# Substitutions in a minibinder against Lactococcus arsenate reductase

The surface covered by the binder on Lactococcus arsenate reductase combined a hydrophobic helical patch, rich in leucine and phenylalanine, with neighbouring loops bearing arginine and histidine. The binder was a helical miniprotein of 70 residues. All structures were computed, and every statement about binding derives from a prediction rather than a measurement.

Target sequence: MIKLYYRKHSKASKDAIEWFKQQNLDINIQNINSISEGDIFQSLYLSDIDVPYILRRGLAFFFLYAEEKKAKELRFSESLAYLEKKPYLLRDPIIISSDSSLIGYNEAKLKKLLKV

Starting binder sequence: SEFLEDIGDEEELLEALKELVSQMTAENYNAGMEAIKKELTPEEFEKVKKGFEKIKENDPKAFLPVLESQ

Modelled complex:
């Protein structure tokens, strides 16, 4: 089962959800504020990315800079617990399948994840 | 640019700003406003500034974390 963590009022999250709907796929959709430490770990592991890559960009970066800096400075296991308590620091959407993960909306990467 | 991608139509901008400010302290808000004043064009900066002002007027509950942390 594919799981998608969305952020309310996010264009990227809305576009990803709509993309899956057009594929006629039934997926598990959860608010990103409910993301577990385990799923944060899985998203990083399956995407083969480090903590800085999962943090919000754009305007959020300017307003969340100190907290994002702390997330990047913590030891890895501590950063997972920190992000579980502060999921508003995470990029959205976070999409997790059994063997791959995608952070952010990218249609080409979504097609690759589903092999379509 | 990456930070400009969040500046779309006015309604989407206002909802994004509301979400952000609900998670901030006054310290984060003030530092962020200083940073965007330097990094955005004057037109872009005024758009964001007016967006926060509109939120304060129309949905002040979103600004409670900033106000309470001062």
């Amino acid at each position: 089962m594919i799981k998608l963590y969305y952020r309310k009022h996010s264009k990227a999250s809305k576009d990803a959800i709509e993309w899956f709907k057009q594929q006629n796929l039934d997926i598990n959709i959860q608010n990103i504020n409910s993301i577990s430490e385990g799923d944060i770990f899985q998203s990083l592991y399956l995407s083969d990315i480090d903590v800085p890559y999962i943090l919000r960009r754009g305007l959020a970066f300017f307003f969340l800079y100190a907290e994002e800096k702390k997330a990047k400075e913590l030891r890895f296991s501590e950063s997972l617990a920190y992000l579980e308590k502060k999921p508003y620091l995470l990029r959205d959407p976070i999409i997790i399948s059994s063997d791959s993960s995608l952070i952010g909306y990218n249609e080409a990467k979504l097609k690759k994840l589903l092999k379509v | 640019s990456e930070f400009l991608e969040d500046i779309g139509d006015e309604e989407e901008l206002l909802e994004a700003l509301k979400e952000l400010v609900s998670q901030m302290t006054a310290e984060n808000y003030n530092a962020g406003m200083e940073a965007i004043k330097k990094e955005l064009t004057p037109e872009e900066f005024e758009k964001v500034k007016k967006g926060f002002e509109k939120i304060k007027e129309n949905d002040p509950k979103a600004f409670l974390p900033v106000l309470e942390s001062q």

In the starting model, binder residues Phe3, Leu20, Met24, Met33, Ala35, Ile36, Glu39, Val48 and Phe52 covered the patch around target Leu59, Phe62 and Phe63. Along the binder's first helix, Glu15 hydrogen-bonded to target His9, Glu19 formed salt bridges with target Arg7 and Arg56, and Gln23 lay against target Tyr88.

In each round, a script introduced substitutions into the best design so far, termed the template, and the variant was compared with it. Below, residues belong to the binder unless assigned to the target.

## The first helix and the target's basic loops

In round 1, the variant with methionine in place of Glu15, asparagine in place of Gln23 and alanine in place of Gly32 was predicted to bind far less tightly than the template. Position 15 lost its hydrogen bond and packing with target His9, and the shorter Asn23 lost target Tyr88. Ala32, in the second helix, only grazed target Phe62. The binder also shifted, parting Val48 from target Leu59, and no single substitution could be held responsible.

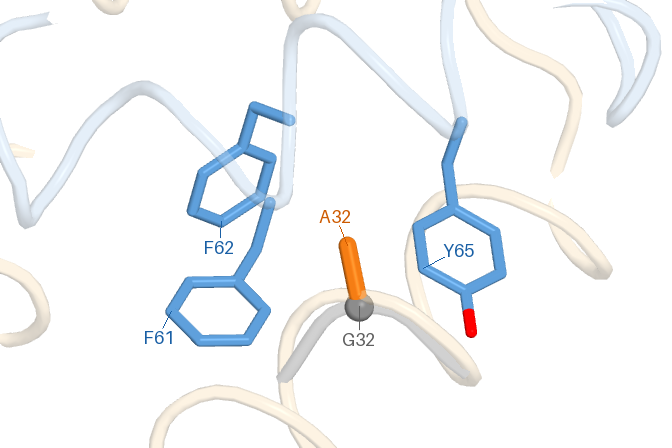
Alanine in place of Gly32 near target Phe61, Phe62 and Tyr65, with the old binder laid onto the new pose (old side chain gray, new orange, target residues blue). In every panel, a dashed line is a polar contact in that particular model; only those that persist from model to model count as bonds in the text.

With lysine in place of Glu15 and arginine in place of Glu19 in round 2, the binder's modelled hold loosened greatly. The two acids had engaged target His9, Arg7 and Arg56, whereas the variant could not be placed reliably. Repulsion between the new positive charges and these basic loops was a likely cause.

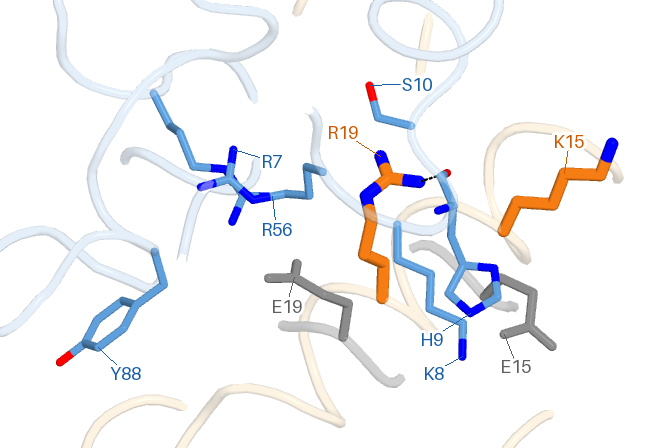
Arginine in place of Glu19 and lysine in place of Glu15, with target Arg7, His9 and Arg56.

Round 3 introduced tryptophan in place of Glu12, methionine in place of Glu15 and lysine in place of Leu64. The predicted outcome was an improvement, and the variant became the template. Glu12 had lacked a stable partner, but the broad indole of Trp12 lay across target His9, Ser10, Lys11 and Lys14, plausibly supplying the gain. Met15 gave up the hydrogen bond to target His9 while still resting against it. Position 64, in the fourth helix, remained outside the interface.

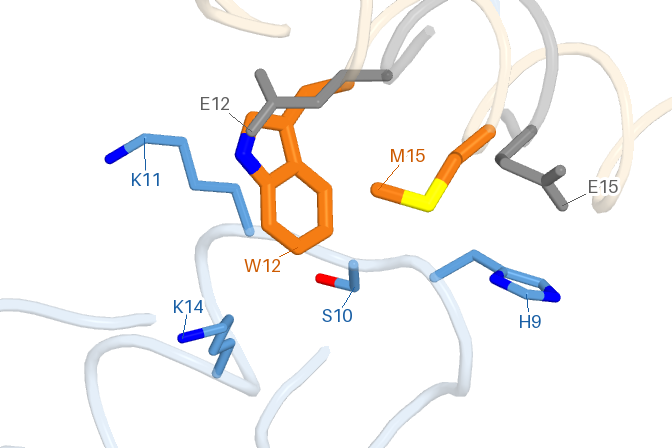
Tryptophan in place of Glu12 and methionine in place of Glu15, with target His9, Ser10, Lys11 and Lys14.

In round 4, tyrosine in place of Phe3, tyrosine in place of Trp12 and phenylalanine in place of Glu39 made the binder adhere far less tightly in the prediction. Tyr3 preserved the contacts with target Gly58 and Phe62, and Phe39 still met target Phe62. The clearest loss was at position 12, where the smaller ring retained only target Lys11, suggesting that reduced coverage contributed.

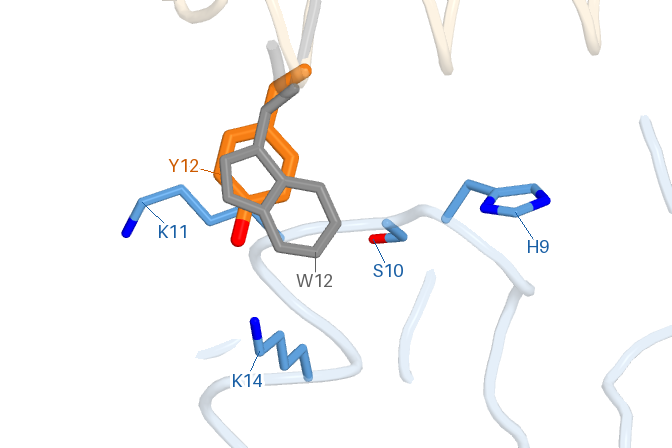
Tyrosine in place of Trp12, with target His9, Ser10, Lys11 and Lys14.

## The aromatic patch and its surroundings

The round 5 variant, with alanine in place of Leu20, leucine in place of Met33, glutamine in place of Ala35 and leucine in place of Ile36, was expected to bind far less tightly. In the template, Leu20 touched target Ala60 and Leu64, while the other three, all in the second helix, covered target Phe62 and Phe63. No dependable binding mode remained, perhaps because so much of the hydrophobic face had been reshaped at once.

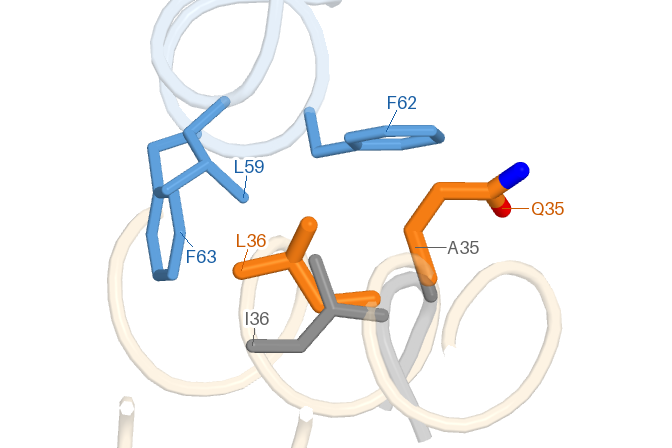
Leucine in place of Ile36 and glutamine in place of Ala35, laid onto the earlier pose beside target Leu59, Phe62 and Phe63.

With serine in place of Asp6, glutamine in place of Lys18 and tyrosine in place of Met33 in round 6, the computed hold loosened sharply. Position 6 lost a marginal contact with target Gly58, and position 18 had no lasting partner in either model. Tyr33 merely brushed target Phe63, against which methionine had packed, so the ring may have fitted this site poorly. A new contact between Phe3 and target Leu59 did not compensate.

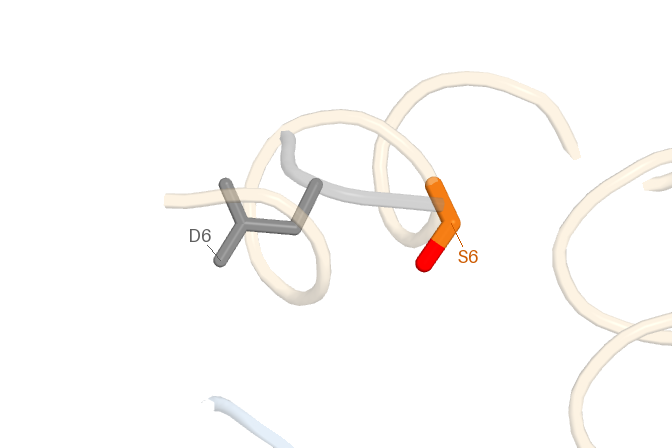
Serine in place of Asp6, with the old binder laid onto the new pose and no target residue near enough to draw.

Round 7 brought tyrosine in place of Phe3, alanine in place of both Lys18 and Asn28, and leucine in place of Phe52. The result was a large decline in predicted binding, and the binder's placement became uncertain. In the template, Phe3 met target Gly58 and Phe62, and Lys18 had no regular partner. Asn28 hydrogen-bonded to target Glu67 and the backbone of target Phe63, a residue also contacted by Phe52 from the third helix. Removal of the amide, the Phe52 ring or both could have mattered.

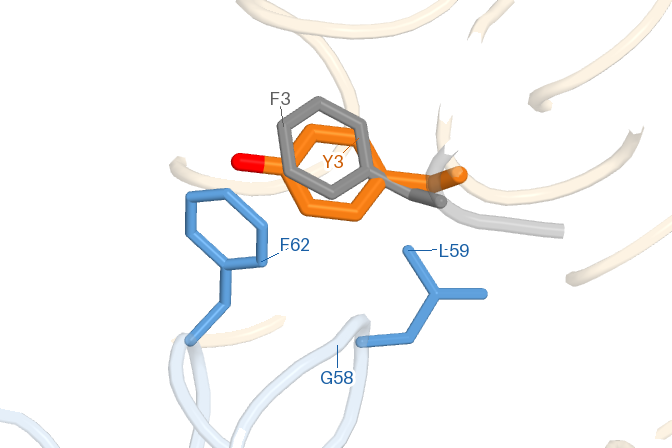
Tyrosine in place of Phe3, with target Gly58, Leu59 and Phe62.

In round 8, asparagine in place of Gln23 and leucine in place of Ile36 made the modelled binder adhere less tightly. Asn23 still reached target Tyr88, Leu36 kept target Phe62 and Phe63, and both Leu36 and Leu20 gained target Leu59. These contacts did not explain the decline.

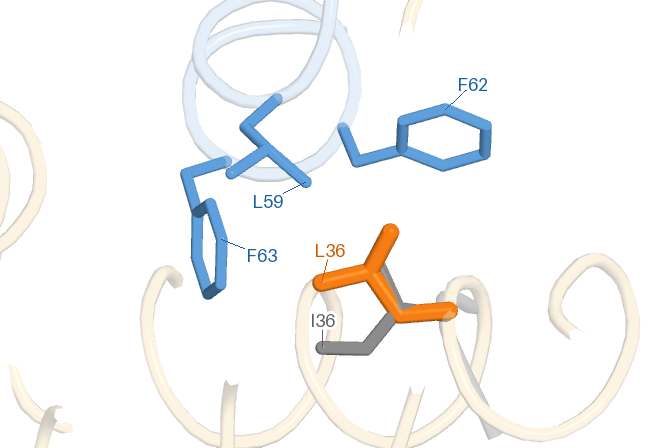
Leucine in place of Ile36, with target Leu59, Phe62 and Phe63.

The round 9 variant, with lysine in place of Phe3, glutamine in place of Met15 and valine in place of Met24, was predicted to bind less tightly. Lys3 exchanged packing against target Gly58 and Phe62 for a backbone hydrogen bond to that glycine, and Gln15 added a hydrogen bond to target His9. In the loop after the first helix, Met24 had rested on target Phe63, but the shorter valine only skimmed it and target Leu64. The new hydrogen bonds apparently did not offset the lost packing.

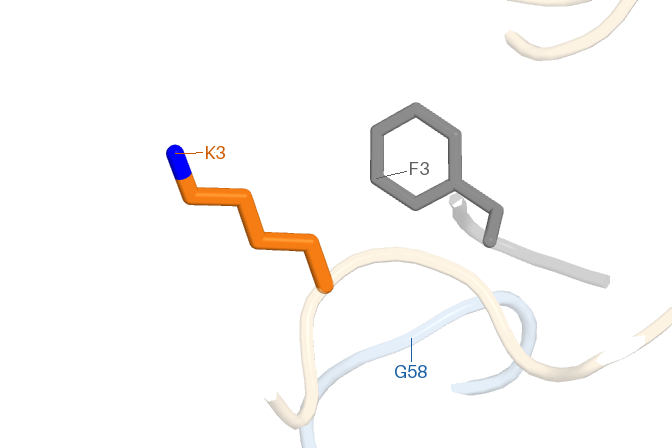
Lysine in place of Phe3 near target Gly58, with the old binder laid onto the new pose.

With phenylalanine in place of Asp6, isoleucine in place of Glu19, arginine in place of Leu40 and histidine in place of Phe52 in round 10, the predicted hold loosened greatly. The binder adopted a different orientation, losing the light contacts of positions 6 and 40 with target Gly58 and Leu59. Ile19, unable to form the former salt bridges, lay against target Leu64. His52 left target Phe63 for target Gln42, Tyr45 and Leu46, and Arg40 paired with target Asp39 but approached the like charge of target Lys3. The substitutions had probably removed anchors of the original arrangement.

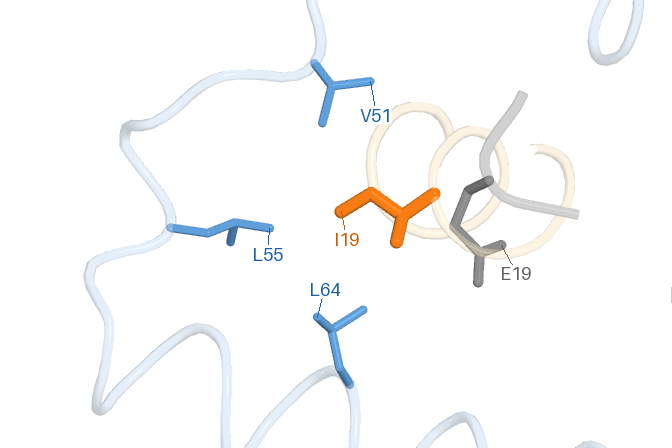
Isoleucine in place of Glu19 near target Val51, Leu55 and Leu64, with the old binder laid onto the new pose.

Round 11 introduced tyrosine in place of Phe3, lysine in place of Ala16, histidine in place of Glu19 and alanine in place of Leu20. Computed binding declined steeply, and the model was too uncertain to show whether Tyr3 kept the old ring's contacts. The variant lacked both the acid that paired with target Arg7 and Arg56 and the leucine that met target Ala60 and Leu64. A positive charge at position 16, formerly just within reach of target His9, may have compounded these losses.

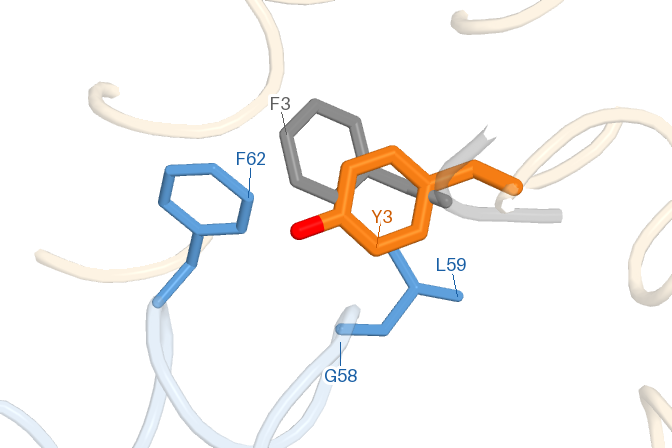
Tyrosine in place of Phe3, laid onto the earlier pose beside target Gly58, Leu59 and Phe62.

In round 12, valine in place of Leu13, alanine in place of Tyr29 and methionine in place of Phe52 made predicted attachment far weaker. Leu13 and Tyr29 had only bordered target Leu59 and Phe63, respectively, whereas Phe52 had packed against the latter. No well-defined complex emerged, possibly because aromatic packing was lost or the smaller side chains supported the binder's helices less well.

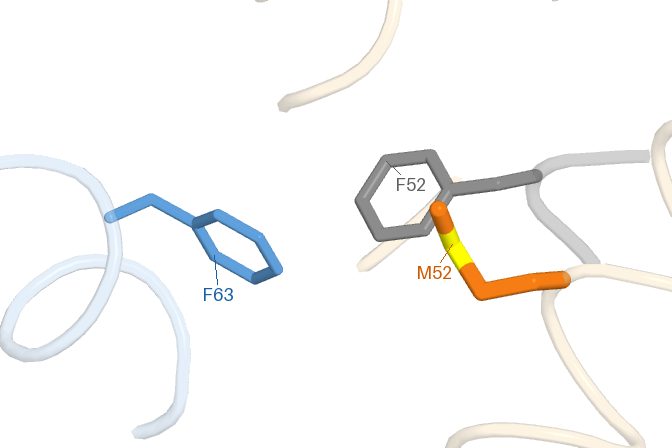
Methionine in place of Phe52, with target Phe63.

The round 13 variant, with leucine in place of Lys18, arginine in place of Gln23 and isoleucine in place of Met33, was expected to bind far less tightly. It could not be positioned with confidence. Lys18 had made no lasting contact, but Gln23 had met target Tyr88 and Met33 target Phe63. A long cation at position 23 or a branched side chain at position 33 might have disturbed that fit.

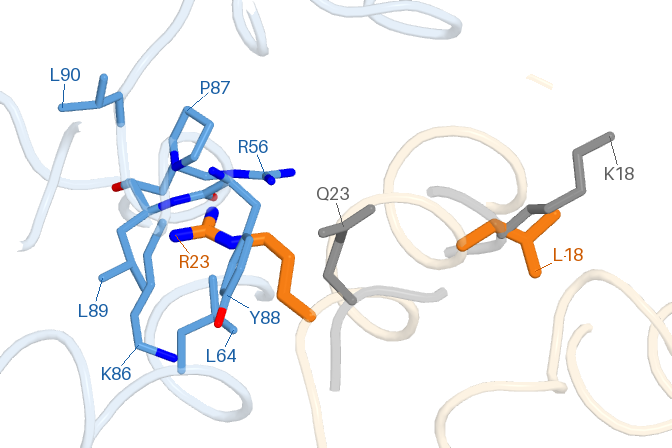
Arginine in place of Gln23 and leucine in place of Lys18, laid onto the earlier pose with target Arg56, Leu64, Lys86 and Tyr88.

## The amino-terminal loop and the first two helices

With tyrosine in place of Phe3, phenylalanine in place of Leu4, tyrosine in place of Ile7 and asparagine in place of Gln23 in round 14, the modelled hold tightened, and the variant became the template. Tyr3 lay against target Phe61 and Phe62 and formed a backbone hydrogen bond with target Leu59. That leucine also gained packing from Leu20 and from Tyr7, where isoleucine had scarcely reached it, and a light touch from the previously unengaged position 4. Asn23 retained target Tyr88. Fuller enclosure of the leucine was a plausible explanation, although Tyr3 and Asn23 had each appeared in poorer variants and no substitution was tested alone.

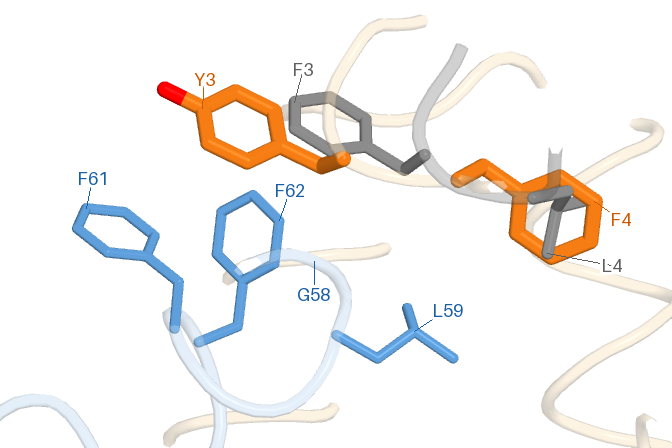
Tyrosine in place of Phe3 and phenylalanine in place of Leu4, with target Gly58, Leu59, Phe61 and Phe62.

Round 15 placed tyrosine in place of Glu19 and phenylalanine in place of Asn28. The predicted outcome was a large decline, with no reliable arrangement of the complex. Asn28 had been only marginally in contact with target Phe63 and Glu67 in this template. Glu19 had packed against target Arg7 and His9 and formed salt bridges with target Arg7 and Arg56, making loss of its charge the likelier cause.

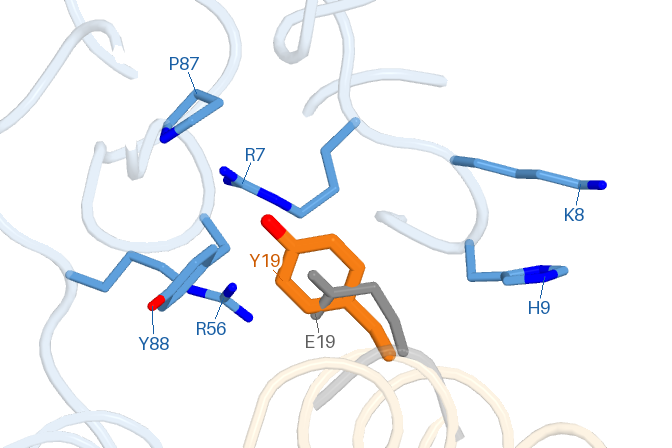
Tyrosine in place of Glu19, laid onto the earlier pose beside target Arg7, His9, Arg56 and Tyr88.

In round 16, tyrosine in place of Leu17 and valine in place of Tyr29 made the binder adhere far less tightly in the prediction, and its position was left unresolved. The original helical residues had only grazed target Leu59 and Phe63, respectively, so direct contacts did not account for so large an effect.

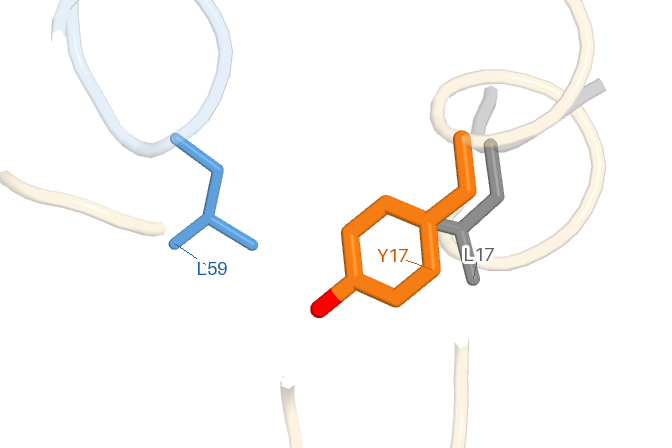
Tyrosine in place of Leu17, with target Leu59.

The round 17 variant, with leucine in place of Lys18 and methionine in place of Glu39, was predicted to bind far less tightly. Lys18 had lightly touched target His9 and Glu39 had rested on target Phe62, but the variant yielded no trustworthy model of the complex. Exchanging these charges for hydrophobic groups did not help, for reasons the contacts left unclear.

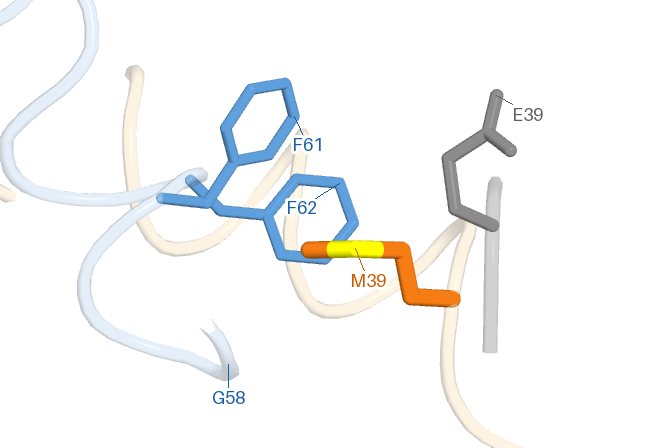
Methionine in place of Glu39, laid onto the earlier pose beside target Gly58, Phe61 and Phe62.

With aspartate in place of both Gly8 and Trp12 in round 18, the computed hold tightened, and both substitutions were retained. Position 8, previously without a stable partner, formed salt bridges with target Lys11 and Lys14. Asp12 traded the indole's packing against target Ser10, Lys11 and Lys14 for a salt bridge to target Lys14, plus packing and a hydrogen bond with target His9. Elsewhere, Asp6 gained a backbone hydrogen bond with target Lys11, Tyr3 took over from Tyr7 against target Leu59, and Leu40 reached target Phe62, while Glu19 lost its packing against target Arg7 and His9. Charge pairing probably contributed, although the unengaged Glu12 of the starting design suggested that side-chain length or neighbouring residues also mattered.

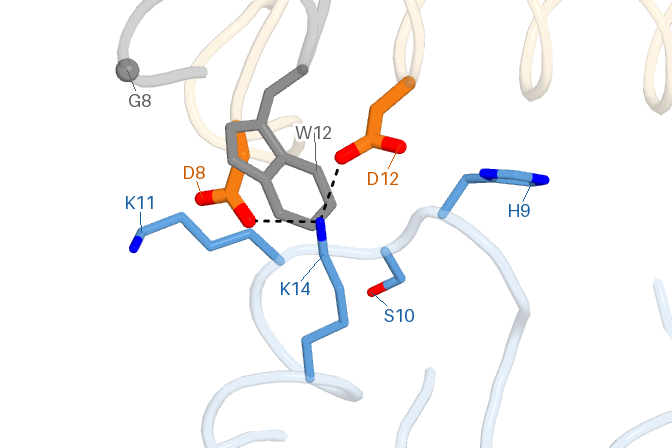
Aspartate in place of both Trp12 and Gly8, with target His9, Ser10, Lys11 and Lys14.

## The whole interface

The round 18 design was the best overall, with a confidently modelled interface and far better predicted binding than the starting design. It carried Met15 and Lys64 from round 3, Tyr3, Phe4, Tyr7 and Asn23 from round 14, and Asp8 and Asp12 from round 18.

Final binder sequence: SEYFEDYDDEEDLLMALKELVSNMTAENYNAGMEAIKKELTPEEFEKVKKGFEKIKENDPKAFKPVLESQ

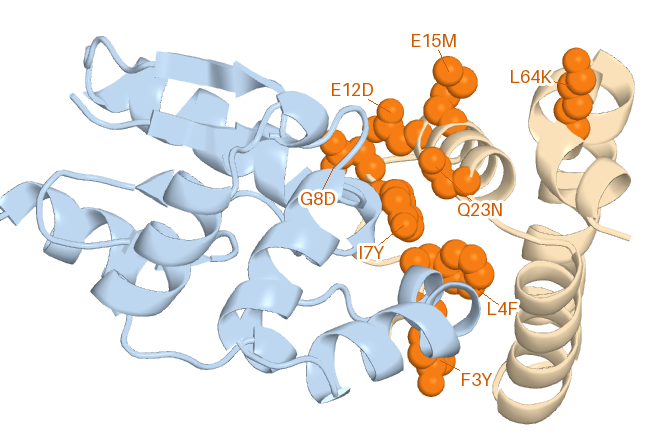
The final complex, with the target pale blue, the binder pale orange and side chains that differ from the start shown as orange spheres.

Because substitutions always came in groups, preferences at individual positions remained inferences. Over target Leu59, Phe62 and Phe63, the predictions favored a largely hydrophobic cover: aromatic rings at positions 3, 4 and 52, methionines at 24 and 33, and aliphatic side chains at 35, 36, 40 and 48. Leu20 extended this cover to target Ala60 and Leu64. At the margins, they favored Met15 against target His9, an amide at position 23 against target Tyr88, and retention of Glu39 beside target Phe62.

Opposite the target's basic residues, the predictions favored acids, with Glu19 facing target Arg7 and aspartates at positions 8 and 12 facing target Lys11 and Lys14. They disfavored added positive charge on the binding face of the first helix, truncation of Leu20, leucine in place of Ile36, and every variant that replaced Glu19, Met33 or Phe52.